# Substitutions in a minibinder against a deaminase-reductase domain

The target was an Actinomycetes protein containing a bacterial bifunctional deaminase-reductase C-terminal domain. Its site combined helices, strands and loops, with hydrophobic side chains set among polar and charged ones.

Target sequence: MGRVIVSVALSVDGYTEGPGADMSAMPLDESFNVHNAALIRGAGRLLYGGNTYRQMVGYWPTVPDNPDASDAEQEIARRMADGMPVTVVSDSLTEEDTGPWREQTTIVRRTDDLAAIAALRAEDGDTVVFGSRTLWSRLLAEGLVDQLVLMIGPKLVAGDTPAFSGVPATGLTLIDVTRHTDSPAVVLRYQVGEP

Starting 79-residue minibinder: SDDDEDREEFRQLYRKMQQEPLRPAEYRRLFELIRRLLRRLADDGDDGEEYRRLREVALLVARYFRQRAMLNADDDDDD

In silico complex, binder last:
Amino acid sequence: MGRVIVSVALSVDGYTEGPGADMSAMPLDESFNVHNAALIRGAGRLLYGGNTYRQMVGYWPTVPDNPDASDAEQEIARRMADGMPVTVVSDSLTEEDTGPWREQTTIVRRTDDLAAIAALRAEDGDTVVFGSRTLWSRLLAEGLVDQLVLMIGPKLVAGDTPAFSGVPATGLTLIDVTRHTDSPAVVLRYQVGEP
Amino acid sequence: SDDDEDREEFRQLYRKMQQEPLRPAEYRRLFELIRRLLRRLADDGDDGEEYRRLREVALLVARYFRQRAMLNADDDDDD
Repeated sequence: MGRVIVSVALSVDGYTEGPGADMSAMPLDESFNVHNAALIRGAGRLLYGGNTYRQMVGYWPTVPDNPDASDAEQEIARRMADGMPVTVVSDSLTEEDTGPWREQTTIVRRTDDLAAIAALRAEDGDTVVFGSRTLWSRLLAEGLVDQLVLMIGPKLVAGDTPAFSGVPATGLTLIDVTRHTDSPAVVLRYQVGEP
Repeated sequence: SDDDEDREEFRQLYRKMQQEPLRPAEYRRLFELIRRLLRRLADDGDDGEEYRRLREVALLVARYFRQRAMLNADDDDDD
């Protein structure tokens, strides 16, 4: 049975960004890349919303030819190039939009999204969600998220929209607390559900 | 010309980017300009220094949008 794991990077005051699309909620340093690489290393597949998918397929295929990309970024890029399965929930994304990931992408329309994700939970291998706040907020509300991984950056940003503004009150059970070497951020891993 | 206008706007945004962070709409505009300029160069069979420089800037912009998406900064999954 595969878990659905939602990864969220946010400030200590609970925002994914500051005012005016300020990106300082998380130091985007090598520890951020290492953290994301570790999650992807443990994943059997990735799950995105349409907007996030378009940005990921626009970036990761370029990385093997980029000598400035870090070892962690190169690890992610190789995993994607090796055919890591990707599911995308979108009403507007076309097969043409999948570009170099066409053979590894399954497009799911929003009408079918909950049934498709419930089926992923019945399969072996974990499914990891990055970005896609509208998608994972809906999954939390429908009881389809097994774990929540929070990477918390050391800043109060006082943003416009709290990261979790679209989710119901939800009990969590702490599984793990970690800090990557020399990272300014703390990682919290929760099982969704009260102890 | 349309090409001259695109090149001037590209230079203005690129110069701004070297001095301060661009807003998301400005990064999107910069990427659109680069794509148009690269297409025109490719249509002419030109893969020289300008083509390579524009491609490098396009990669920086793509990395910006990837980082932004990983932060859940974009809430709209259909557009």

Initially, the binder's third helix made most of the contacts, including M70 against target F32, N36, M56 and F130, while its acidic tail reached target N51, S90 and R110. All structures were predicted, and all outcomes were computed from them rather than measured. Each mutant was compared with the parent sequence, meaning the best design up to that point.

## R28L

R28L was predicted to bind more weakly and was dropped. The arginine, in the binder's second helix, had no stable contact with the target, and the mutant could not be placed reliably, so the contacts offered no explanation.

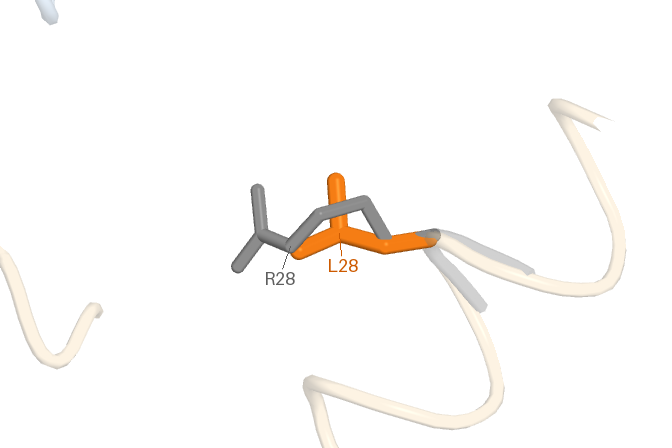
R28L overlaid on the parent's pose, with the old side chain gray, the new one orange and no target residue (blue in these close-ups) near enough to draw. Dashes in these pictures mark polar contacts in a single prediction; the text counts only contacts that most of the models share.

## P24D, Q67Y, A69T and L71G

With P24D, Q67Y, A69T and L71G, computed binding went up greatly, and this mutant became the parent sequence. The pose shifted, taking binder position 24 from target A21 to Q55. Where glutamine had touched only target L28, binder Y67 also lay against T16, M23 and M26 and hydrogen-bonded to the backbone of A9 and T16.

Binder T69 kept the alanine's contact with target Q55, left T52, and reached M56 and W60, hydrogen-bonding to the latter. Binder G71 traded leucine's hydrophobic contacts for a backbone hydrogen bond with target A9. Removing that side chain may have made room for the tyrosine, though no substitution could be credited alone.

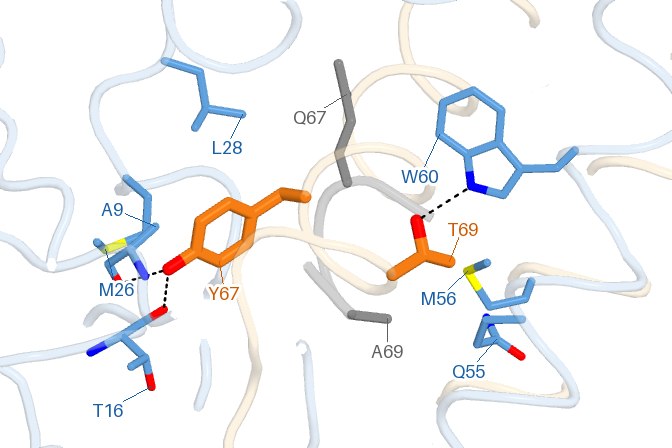
A69T and Q67Y with target A9, T16, M26, L28, Q55, M56 and W60.

## R28L, R63A, R68I and D75A

The modelled interface deteriorated sharply with R28L, R63A, R68I and D75A, which were discarded. Binder A63 lost the arginine's hydrogen bond to the target M26 backbone and its contact with L28. Binder I68 retained target Q55 but lost M23 and T52, suggesting that arginine's reach and polar tip had been useful. Binder L28 lay against target Q55 and G58, and A75 preserved a backbone hydrogen bond to T134.

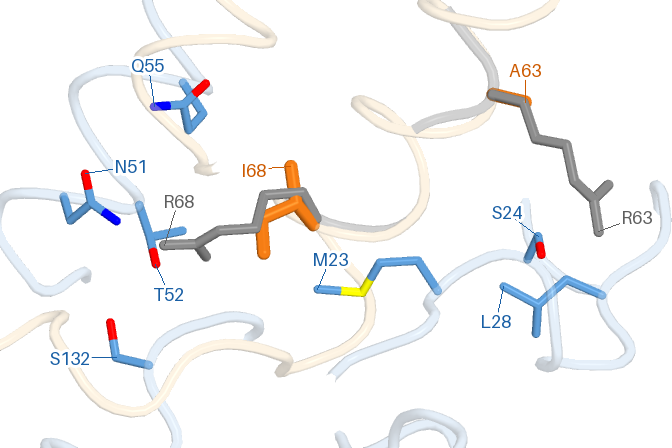
R68I and R63A with target residues including M23, L28, T52 and Q55.

## Y27F, N72R, D76S and D77N

The mutant carrying Y27F, N72R, D76S and D77N ranked lower and was set aside. Binder position 27 only grazed target Q55 either way. Binder R72 gained a salt bridge to target E17 but left F130, S132 and W136. In the tail, S76 and N77 lost the aspartates' hydrogen bonds to target N51 and S132. The new salt bridge apparently did not offset the combined losses.

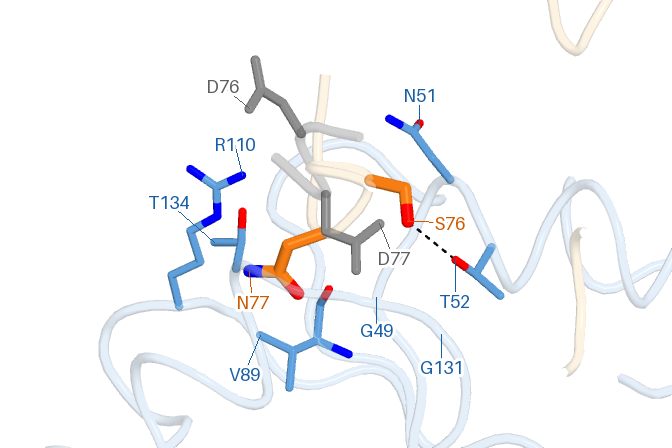
D77N and D76S with target residues including G49, N51, T52 and T134.

## A73L

For A73L, the predicted effect was negative, and alanine stayed. This binder loop position moved from target M23 to E17, a charged partner for leucine. Binder R63 and Y67 also lost hydrogen bonds to the backbone of target M26 and A9, respectively, so the larger side chain may have unsettled its neighbours in this parent.

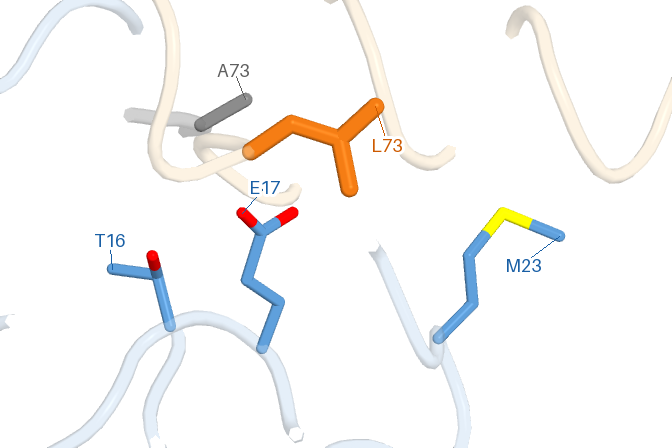
A73L with target T16, E17 and M23.

## Y27L, R28E, M70D and D74T

Computed binding fell steeply with Y27L, R28E, M70D and D74T, and the parent was retained. No dependable pose emerged. Binder M70 had sat among target I40, M56, W60, I76 and F130, where burying an aspartate's charge would probably be costly. D74T also removed the binder's salt-bridge partner for target R133.

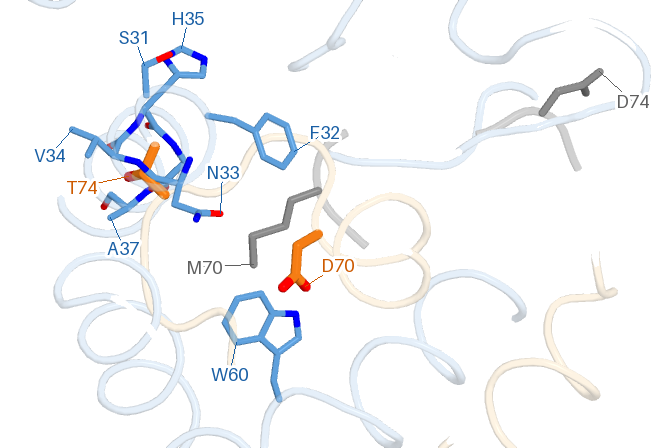
M70D and D74T overlaid on the parent's pose, with target residues including F32, N36 and W60.

## R28G, R55Q, Y67A and G71S

R28G, R55Q, Y67A and G71S together ranked far lower and were rejected. The mutant's placement was uncertain, leaving only the old contacts as clues. Alanine could hardly replace binder Y67 against target T16, M23, M26 and L28, and serine may have crowded the approach of binder position 71 to target A9. R55Q also removed the charge paired with target D68.

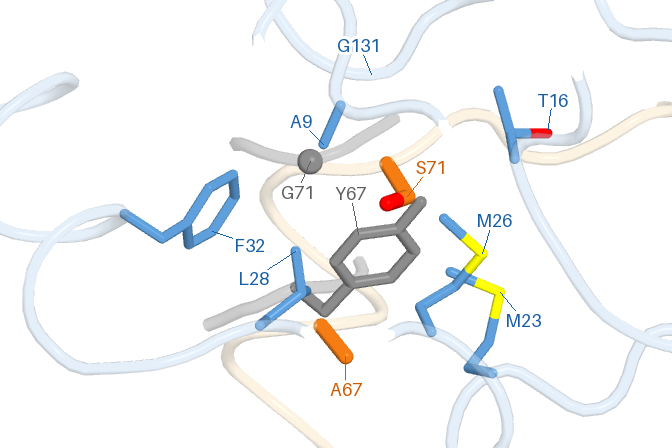
Y67A and G71S with target residues including A9, T16, M23, M26 and L28.

## F65T, Y67T, R68T and N72F

The combination of F65T, Y67T, R68T and N72F was predicted to bind much more weakly and was not kept. It had no convincing pose. Binder F65 had rested on target Q55 and Y59, while Y67 and R68 both touched target M23. Short, branched threonines probably could not cover that surface, and the phenylalanine's own effect was unresolved.

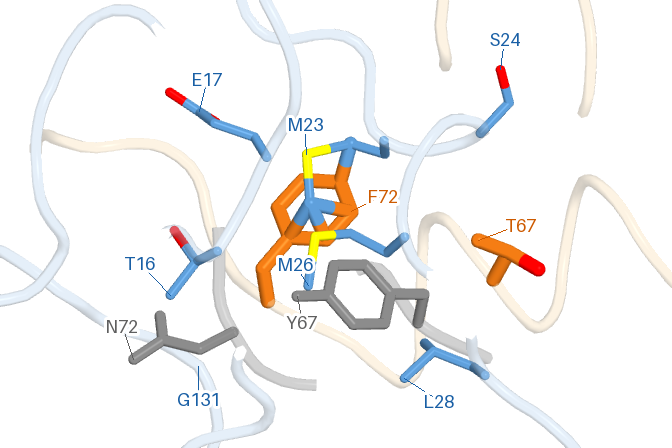
N72F and Y67T with target residues including T16, E17, M23, M26 and L28.

## F31L, R35D, A73L and D77K

With F31L, R35D, A73L and D77K, the predicted effect was strongly negative, so the parent remained. The model could not settle on a pose. These substitutions removed the binder's aromatic ring against target Y59 and reversed charges beside target T62 and S132, any of which could have added to the cost of A73L.

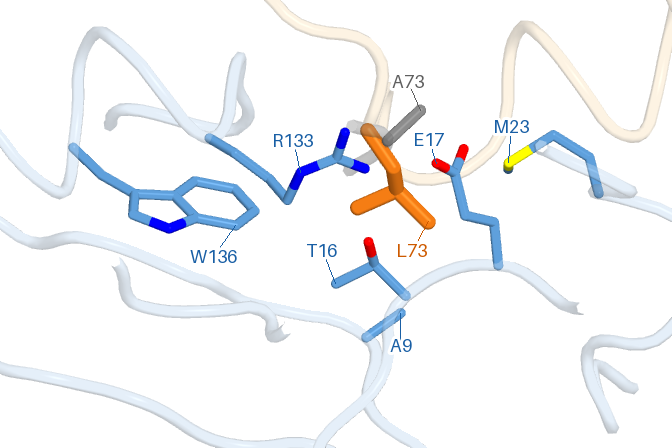
A73L with target residues including T16, E17, M23 and R133.

## R28L, L59K, M70L and D75A

The modelled interface improved with R28L, L59K, M70L and D75A, and all were carried forward. Binder L28 lay against target Q55 and G58, giving up a hydrogen bond but removing a positive charge near target R54. Binder K59 put a positive charge by target D68, although no salt bridge appeared.

Binder L70 kept target N36, W60 and F130 and gained F32, while leaving I40, M56 and I76. The backbone hydrogen bond at binder position 75 moved from target T134 to S132. R28L had ranked lower alone in the original pose, and again alongside D75A, R63A and R68I, so its value probably depended on context.

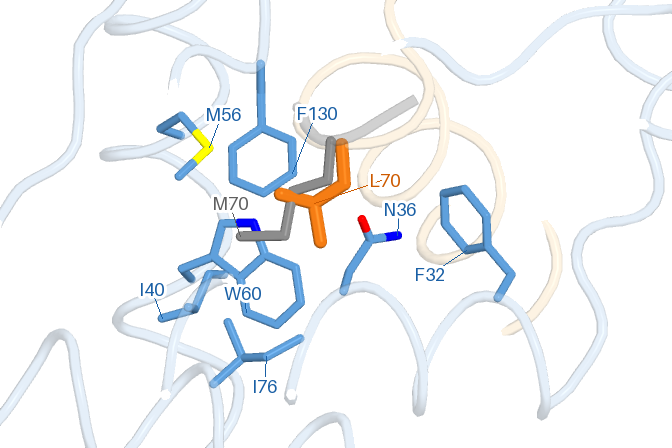
M70L with target F32, N36, I40, M56, W60, I76 and F130.

## D24Y, L70Q, A73M and D78P

D24Y, L70Q, A73M and D78P sent computed binding far down and were abandoned. No trustworthy pose was found. Like the earlier aspartate, glutamine at binder position 70 brought a polar group to a largely hydrophobic pocket, a plausible cause that was not isolated. Proline also could not replace the salt bridge from binder D78 to target R110.

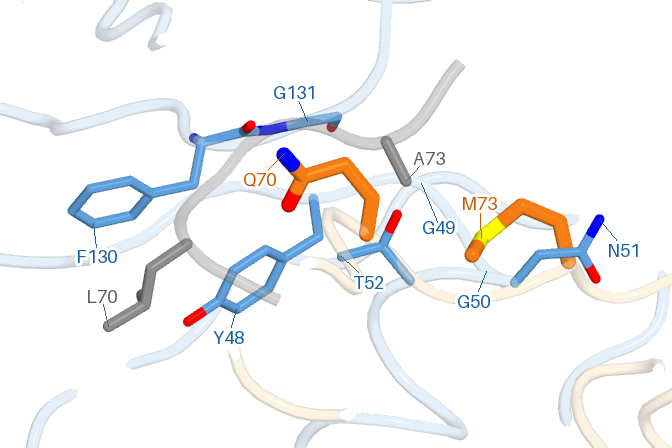
L70Q and A73M overlaid on the parent's pose, with target residues including Y48, T52, F130 and G131.

## A73L, D77N, D78E and D79E

The mutant with A73L, D77N, D78E and D79E ranked about level, leaving the parent in place. Binder L73 now touched target M23 rather than E17, perhaps explaining why it was tolerated here. The tail lost its salt bridge to target R110 and hydrogen bonds to T52, S90 and S92, but found new ones to G50 and R110. Its contacts appeared fairly interchangeable.

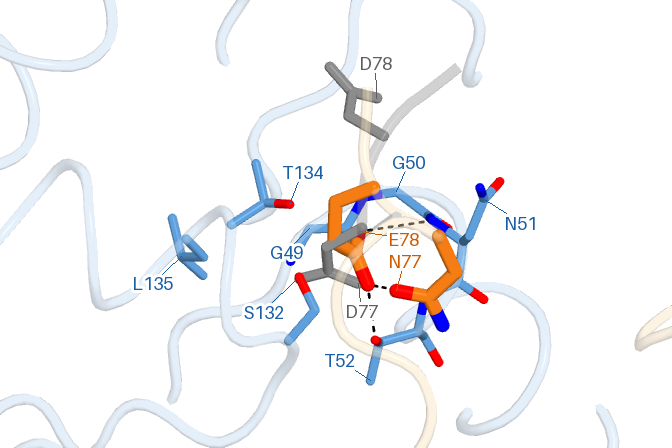
D77N and D78E with target residues including G49, G50, T52 and S132.

## T69Y

T69Y was predicted to bind far more weakly, and threonine was retained. Binder T69 had fitted against target Q55, M56 and W60, with a hydrogen bond to W60. The mutant lacked a reliable pose, but since alanine and threonine had both been accommodated, tyrosine was probably too large.

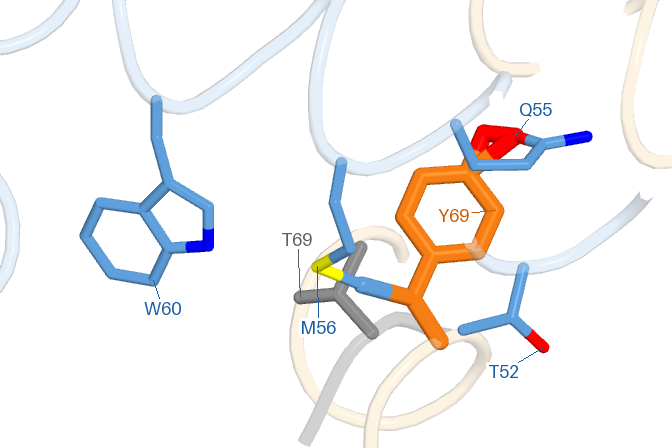
T69Y with target T52, Q55, M56 and W60.

## F31W

F31W ranked higher and became the parent sequence. In the binder's second helix, phenylalanine had rested on target Y59 and T62. Tryptophan kept the Y59 contact and hydrogen-bonded to T62, so its ring NH probably suited this partly aromatic, partly polar patch. Binder Y67 also gained hydrogen bonds to the backbone of target M26 and L28.

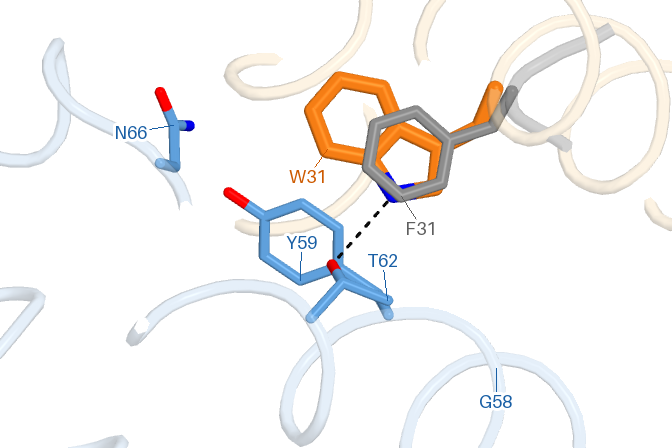
F31W with target G58, Y59, T62 and N66.

## K59F, R66S, D74E and D78M

Computed binding was essentially unchanged by K59F, R66S, D74E and D78M, which were not adopted. Binder F59 lost touch with target D68. The binder's salt bridges to target E73, R133 and R110 gave way to a hydrogen bond from S66, a glancing contact from E74 and packing from M78, respectively. Those charge pairs may have contributed little, or new contacts, such as binder L70 with target I40, may have compensated.

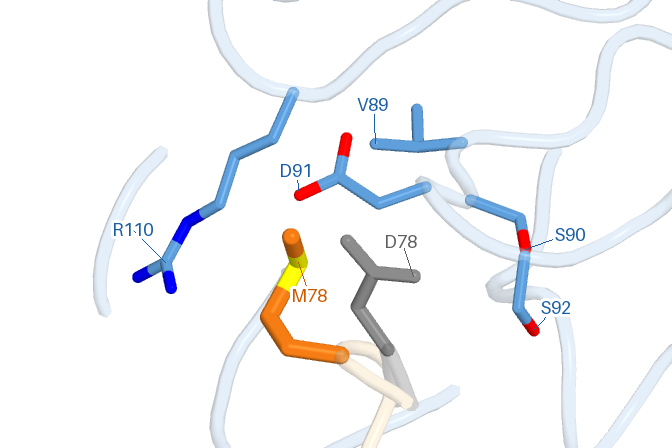
D78M with target V89, S90, D91, S92 and R110.

## D24S

D24S had a roughly neutral predicted effect, and aspartate stayed. Binder S24 still lay against target Q55, though without the backbone hydrogen bond, suggesting that this position did not need a negative charge.

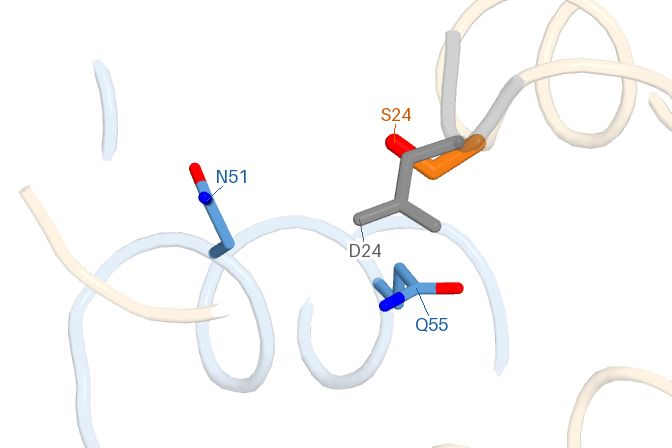
D24S with target N51 and Q55.

## What the predictions favored

The best design carried P24D, R28L, F31W, L59K, Q67Y, A69T, M70L, L71G and D75A. It had a confidently modelled interface and was predicted to bind far more tightly than the starting design.

Final sequence: SDDDEDREEFRQLYRKMQQEPLRDAEYLRLWELIRRLLRRLADDGDDGEEYRRLREVAKLVARYFRYRTLGNADADDDD

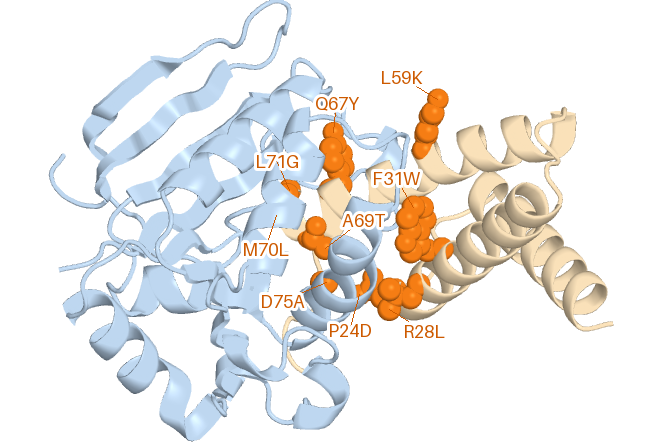
The final complex, with the target pale blue, the binder pale orange and side chains that differ from the start as orange spheres.

Single substitutions gave the clearest evidence. The predictions favored tryptophan at binder position 31, beside target Y59 and T62, and a small residue such as threonine at 69, against target W60.

Combined substitutions pointed less directly to the rest of the third helix: tyrosine at 67 against target M26 and L28, a hydrophobic side chain at 70 among target F32, W60 and F130, and glycine at 71 beside target A9. Mutants retaining binder F65, R63 and R68 fared better than those replacing them.

Binder position 24 accepted serine, and several salt bridges and tail contacts were replaceable, although alanine remained the safer choice at 73. The predictions argued mainly against bulk at binder position 69, polar side chains at 70, and shortening the large side chains at 67 and 68.